Side-chain replacements in a minibinder against NsrR

The surface that the binder covered on NsrR, a transcriptional repressor from Gammaproteobacteria, was a patch of small hydrophobic side chains on a helix and a neighbouring strand, bordered by arginines and a glycine-rich loop. All structures and binding effects described here were computed, and none was measured.

Target sequence: MKLTTYTDFGLRALMYLASMPYGQRTSVGEIATHYDISRNHMVKVVAQLVGLGYIHAVRGKGGGIELGKPAAEINIGQVIRALESNLSGIDCNSPGCKLIKICKLQAALKVGMEAFLTAMEDFTLADLVSNRGEIIAILGIPAE

Starting binder, 63 residues: SEDERYDEVYERFLELVRNDSDDEEEDEELEELIEAAEEMGFDEDFLDIARVFLERREERRAQ

Structure prediction before any mutation:
Amino acid sequence: MKLTTYTDFGLRALMYLASMPYGQRTSVGEIATHYDISRNHMVKVVAQLVGLGYIHAVRGKGGGIELGKPAAEINIGQVIRALESNLSGIDCNSPGCKLIKICKLQAALKVGMEAFLTAMEDFTLADLVSNRGEIIAILGIPAE
Amino acid sequence: SEDERYDEVYERFLELVRNDSDDEEEDEELEELIEAAEEMGFDEDFLDIARVFLERREERRAQ
Repeated sequence: MKLTTYTDFGLRALMYLASMPYGQRTSVGEIATHYDISRNHMVKVVAQLVGLGYIHAVRGKGGGIELGKPAAEINIGQVIRALESNLSGIDCNSPGCKLIKICKLQAALKVGMEAFLTAMEDFTLADLVSNRGEIIAILGIPAE
Repeated sequence: SEDERYDEVYERFLELVRNDSDDEEEDEELEELIEAAEEMGFDEDFLDIARVFLERREERRAQ
């Protein structure tokens, strides 16, 4: 499964923010520089994440951005669903739904996409950025 | 106080973003909020984020 560039940038922004020490803030520019992404592209996905409540633009002196809710409360599958909401890989409005083979392929693709999203819903942002990677050891991946 | 005015601008921005609509009056209010925030010295990331929301709302109405 390949995520859109937009969703990839959003997940990277969240991971960067979650990896920062508690109470620290950053800027769109710093995240963009870290990942070698244009600031204009990063600010667009950050704005969407602000609208969804995952990022706060910090008010007052100092400014910047920070996570809008605890990393343990940010569900990765739900973030992906929200960022990918306009990018369905399956169009059921197509006249081609008359063909049995096409309908079966579309159904199989929907099952696979739903299985992927459901699997990602087992993870929080905290799980992905935690150096307490005992979960990684359970999955058979070497801990860092 | 100035801190109370900062809070009012910030909270109203959050309300407009969360209740995203195609209301032209809200777009005008968002423009006014951006101008006020700029004069009050809000952070450039805040201003750019707010401008993205305004642009997206205007694009939807122009369709």

At the start, the binder's third helix laid I49, V52 and F53 on the patch, while its D45 and D48 formed salt bridges with target R39. From the first helix, D7 and E11 paired with target R59, and Y10 hydrogen-bonded to the backbone of target A57. Each trial altered the best binder so far, called the reference, and was compared with it.

Trial 1 replaced D with S at position 43, and predicted affinity increased. This loop residue lay against target G63 both before and after, and binder Y6 gained a contact with target R59. A small neutral side chain may suit the glycine-rich loop better than a carboxylate. The variant became the reference.

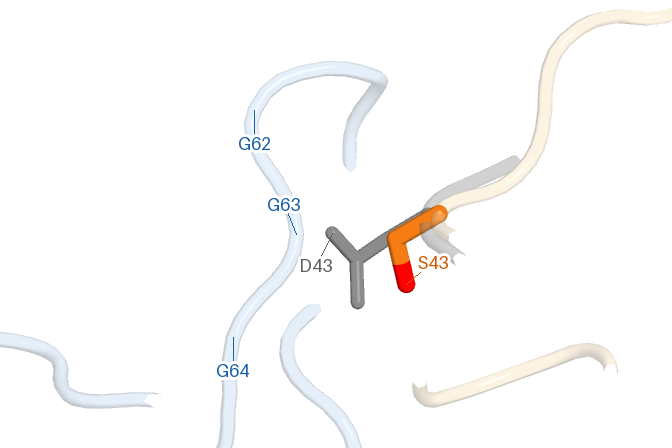
D to S at position 43 beside target G62, G63 and G64, with the old side chain gray, the new one orange and target residues blue. In every panel, a dashed line is a polar contact in that particular model; some don't hold up in repeat predictions, and the text doesn't count them.

Trial 2 combined D to M at position 7, D to L at position 45 and I to L at position 49, and computed binding went down sharply. The variant could not be placed reliably on the target. Removing the acidic partners of target R59 and R39 was a plausible cause, although the leucine at 49 may also have fitted poorly against target V46, A47 and V50.

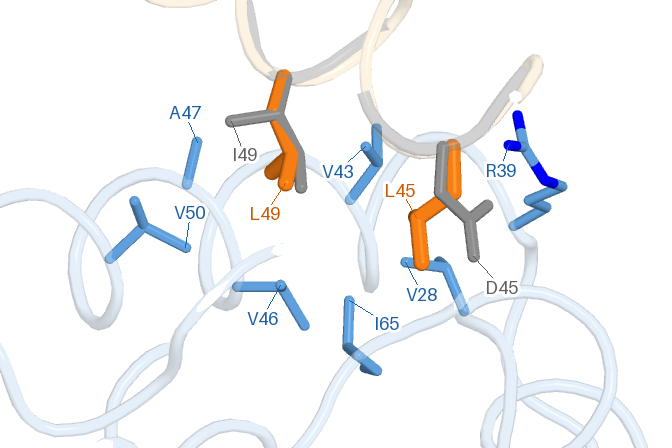
D to L at position 45 and I to L at position 49, overlaid on the reference pose near target V28, R39, V46, A47 and V50.

In trial 3, with F to W at position 42 and F to I at position 53, the modelled interface improved greatly. Binder F42 had made no lasting contact, whereas W42 rested on target R59 and G60, where a broad indole could cover arginine and exposed backbone. Position 53 shifted from target A47 and G51 to V50, and binder I49 reached target A57. Neither replacement was tested alone, and both were carried forward.

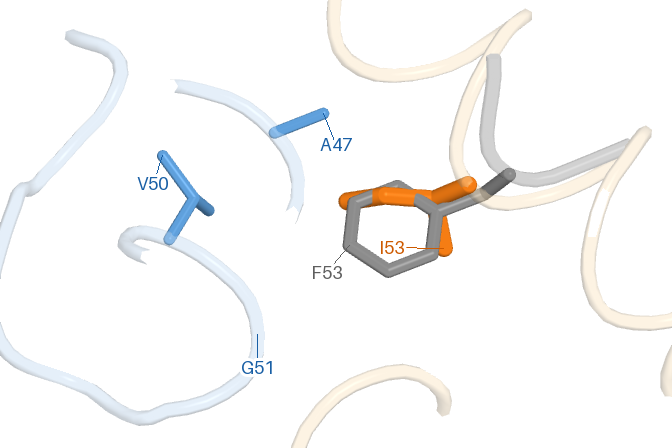
F to I at position 53, with target A47, V50 and G51.

Trial 4 made G to I at position 41, E to L at position 44 and I to T at position 53, and the modelled interaction got much weaker. No dependable binding geometry emerged. Binder G41 and E44 had only grazed the target, so putting a polar threonine against target V50 was one possible, unproven cause.

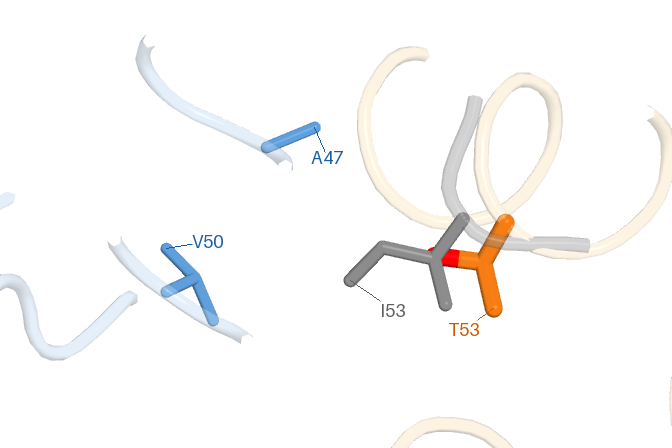
I to T at position 53, with target A47 and V50.

Trial 5 paired Y to W at position 10 with R to Q at position 18, and predicted affinity decreased steeply. W10 lay against target A57 and R59 but lacked the tyrosine's hydrogen bond to the A57 backbone. Position 18, previously without a stable contact, merely brushed target G51.

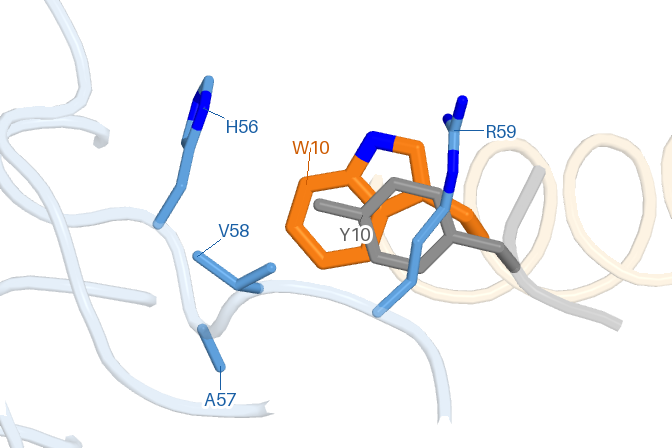
Y to W at position 10, with target H56, A57, V58 and R59.

After D to T at position 7 and G to P at position 41 in trial 6, the modelled interface deteriorated badly. The salt bridge from position 7 to target R59 disappeared. Target G60 also lost its contact with binder W42 and a backbone hydrogen bond with binder S43, suggesting that the rigid proline had distorted the binder's loop.

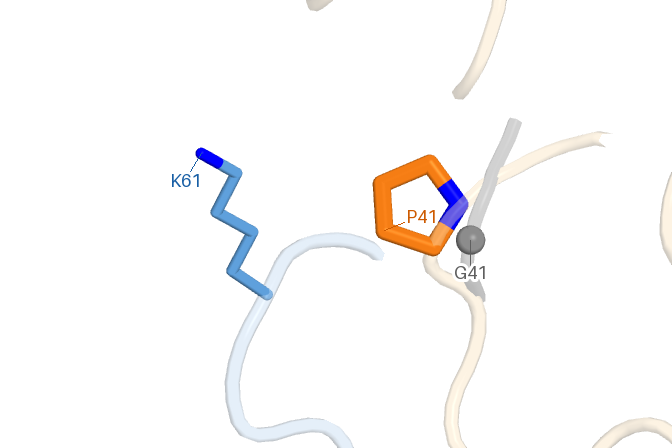
G to P at position 41, with target K61.

Trial 7 introduced D to F at position 7, Y to F at position 10 and F to Y at position 46, and computed binding went far down. The binder's placement became uncertain. Phenylalanines could supply neither the charge that had paired with target R59 nor the hydroxyl suited to the A57 backbone, which may have left the first helix unanchored.

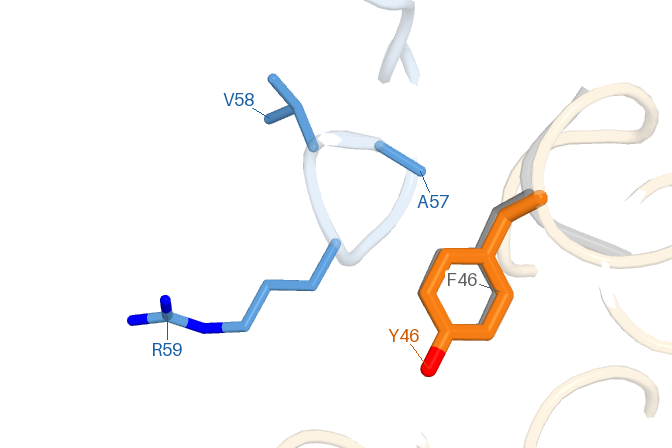
F to Y at position 46, with target A57, V58 and R59.

Trial 8 tested R to H at position 18, W to Y at position 42 and R to Y at position 56, and predicted affinity decreased greatly. Y42 touched target R59 but not G60, and binder S43 lost its backbone bond to G60. Binder R56 had hydrogen-bonded to target Y6, Q48 and the K44 backbone, while Y56 only skimmed K44 and Q48. Either set of losses could have mattered.

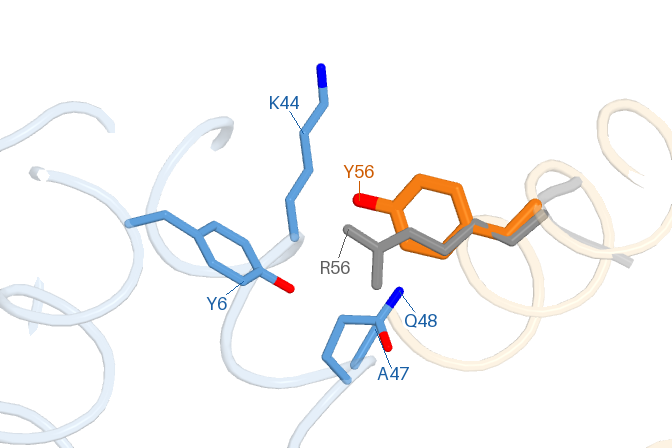
R to Y at position 56, with target Y6, K44, A47 and Q48.

With F to R at position 46 and I to M at position 53 in trial 9, the modelled interaction became far weaker. M53 still met target V50, but R46 traded contact with target A57 for a hydrogen bond to the V58 backbone. Binder Y10 lost its bond to A57, and both Y10 and W42 came away from target R59. New contacts elsewhere apparently did not compensate.

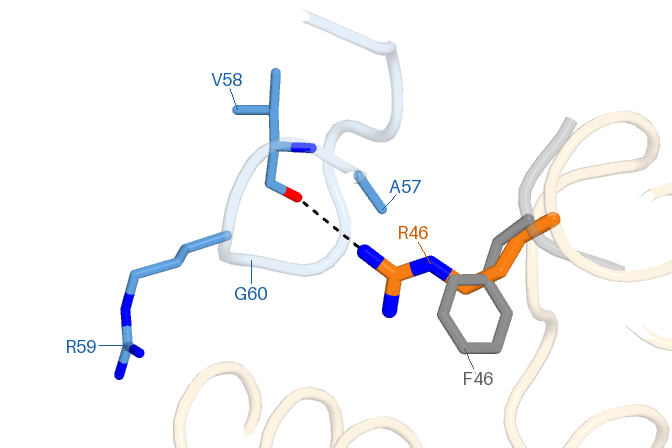
F to R at position 46, with target A57, V58, R59 and G60.

Trial 10 combined Y to E at position 6, F to V at position 46 and D to P at position 48, and the modelled interface deteriorated severely. There was no trustworthy complex to inspect. Proline removed a partner of target R39 and may have disturbed the third helix, while valine offered less bulk toward target A57.

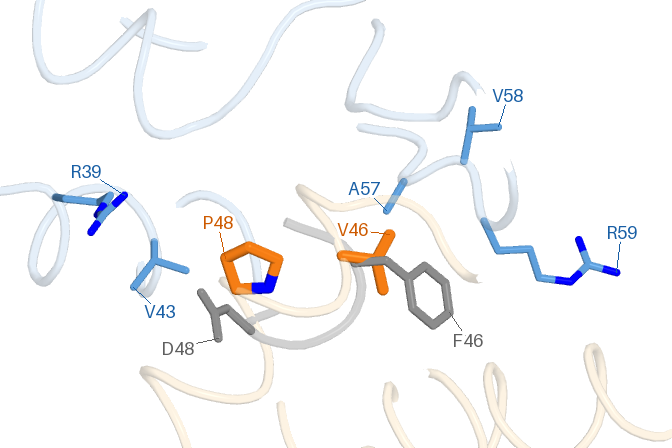
F to V at position 46 and D to P at position 48, with target R39, V43 and A57.

Trial 11 made F to W at position 46 and I to F at position 49, and computed binding went down a long way. W46 stayed on target A57, and F49 added target V28, V43 and I65 to the isoleucine's contacts. However, binder Y10 switched its hydrogen bond from target A57 to H56, and binder D45 left target S27. The extra bulk may have displaced these neighbours, so wider contact need not mean a better fit.

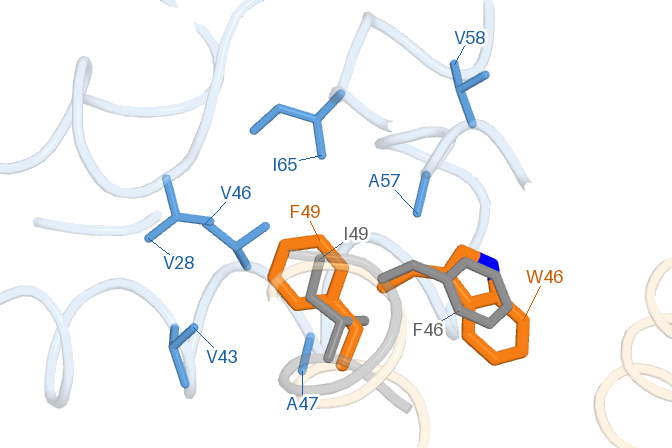
F to W at position 46 and I to F at position 49, with target V28, V43, V46, A57 and I65.

In trial 12, D to E at position 3, Y to E at position 6 and E to Q at position 44 made the modelled interaction stronger. The contacts did not explain it: E3 had no steady partner, E6 only grazed target R59 where tyrosine had covered R59 and G60, and position 44 remained at the fringe of target R39. This variant became the reference.

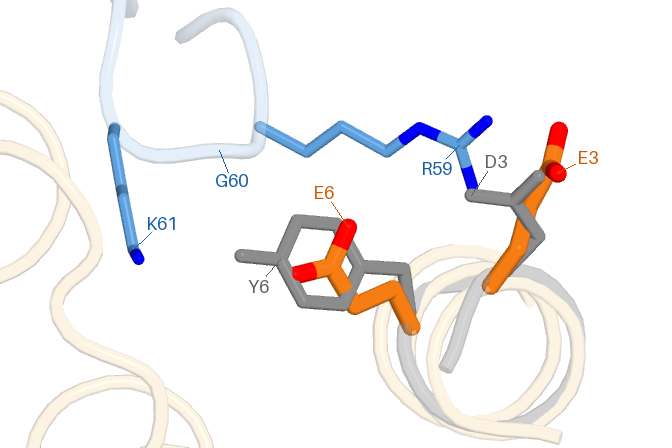
Y to E at position 6 and D to E at position 3, with target R59, G60 and K61.

Trial 13 paired F to Y at position 46 with R to Y at position 56, and predicted affinity decreased. Y46 extended from target A57 to V58 and R59, but binder Y10 again lost its bond to A57, as in trials 9 and 11. Y56 leaned on target Q48 without the arginine's hydrogen bonds.

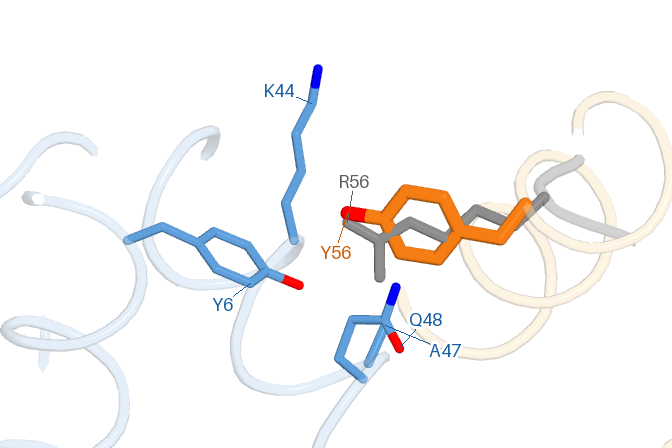
R to Y at position 56, with target Y6, K44, A47 and Q48.

Trial 14 tested R to F at position 56 alone, and computed binding stayed about level. The hydrogen bonds vanished, but the ring lay against target K44 and Q48, and binder V52 also reached K44. Nonpolar contact seemed able to offset the loss. The reference kept its arginine.

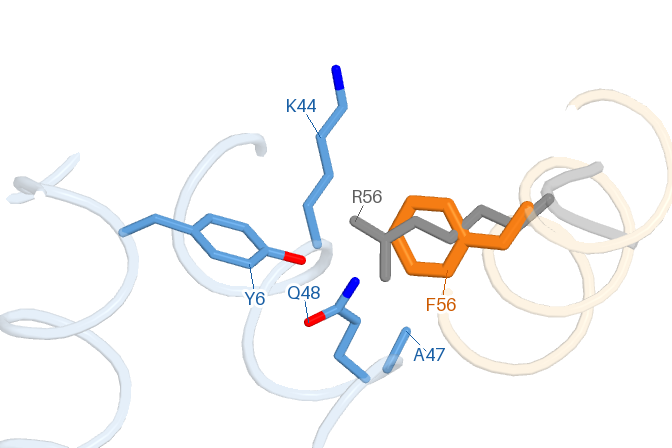
R to F at position 56, with target Y6, K44, A47 and Q48.

Trial 15 isolated Y to W at position 10, and the modelled interaction got weaker. W10 preserved the bond to target A57 and the contact with R59, and added V58, while binder R56 lost its bond to target Y6. Keeping the A57 bond was therefore not enough, and the larger ring may have shifted how the binder sat.

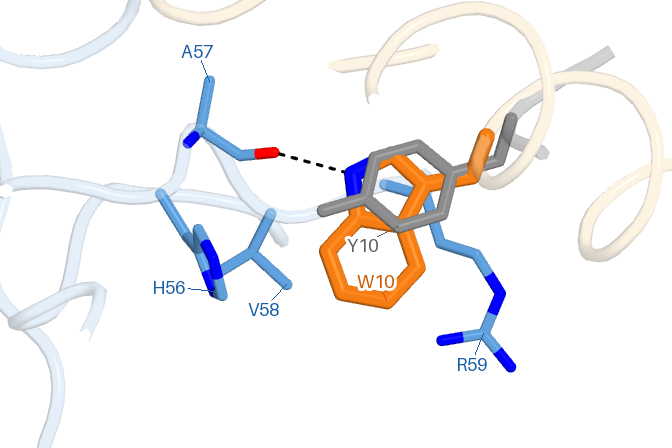
Y to W at position 10, with target H56, A57, V58 and R59.

Trial 16 joined Y to W at position 10, V to T at position 52 and R to M at position 56, and the modelled interface deteriorated. Positions 10 and 56 still touched the target but lost their hydrogen bonds, while T52 kept target A47 and added K44. Given trial 15, the tryptophan alone might have accounted for the decline.

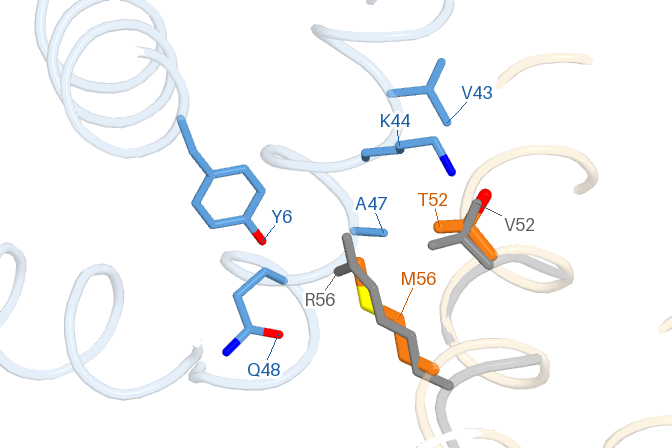
R to M at position 56 and V to T at position 52, with target Y6, K44, A47 and Q48.

Trial 17 brought together Y to W at position 10, R to Q at position 18 and V to T at position 52, and predicted affinity decreased sharply. W10 held its bond to target A57, T52 stayed on target A47, and Q18 found no stable partner. The contacts left the size of the drop unexplained.

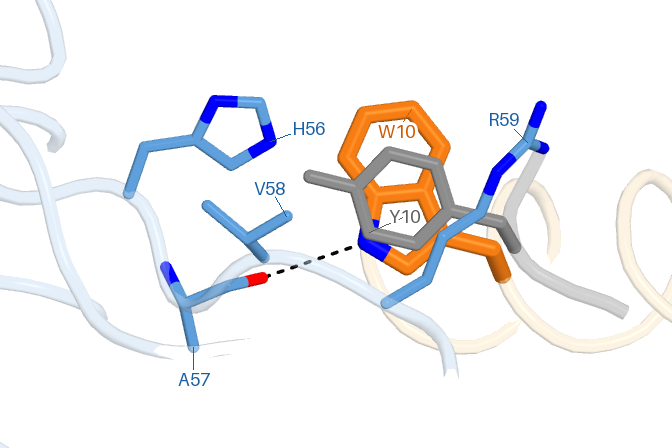
Y to W at position 10, with target H56, A57, V58 and R59.

The best design overall came from trial 12, with predicted affinity far above that of the starting binder. It carried E3, E6, W42, S43, Q44 and I53, and its interface was modelled with confidence.

Final binder: SEEEREDEVYERFLELVRNDSDDEEEDEELEELIEAAEEMGWSQDFLDIARVILERREERRAQ

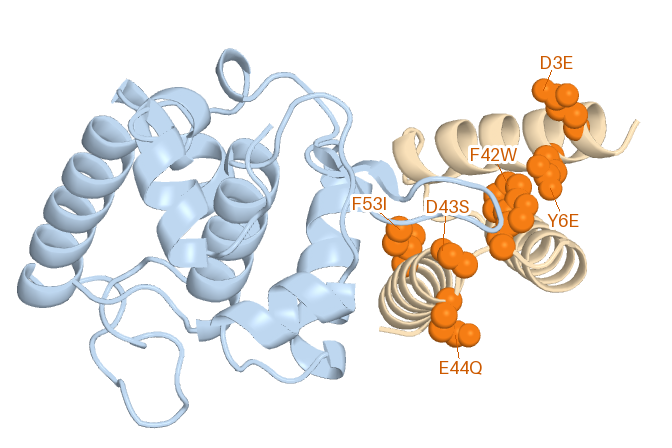
The final complex, with the target pale blue, the binder pale orange and the replaced side chains as orange spheres.

Against this surface, the predictions favored a binder with compact aliphatic side chains, I49, V52 and I53, over target V46, A47 and V50, and with F46 on target A57. Around them they favored acids facing the target's arginines, D7 for R59 and D45 and D48 for R39, together with a tyrosine at position 10 bonded to the A57 backbone. In the binder's loop, the preferred design set a broad W42 and a small neutral S43 against target G60. Position 56 accepted either a hydrogen-bonding arginine or a phenylalanine.

The clearest replacement to avoid was tryptophan at position 10. On the less direct evidence of combined replacements, the predictions also disfavored removing those acids, placing proline at 41 or 48, changing F46, enlarging I49 to an aromatic ring, and putting threonine at 52 or 53.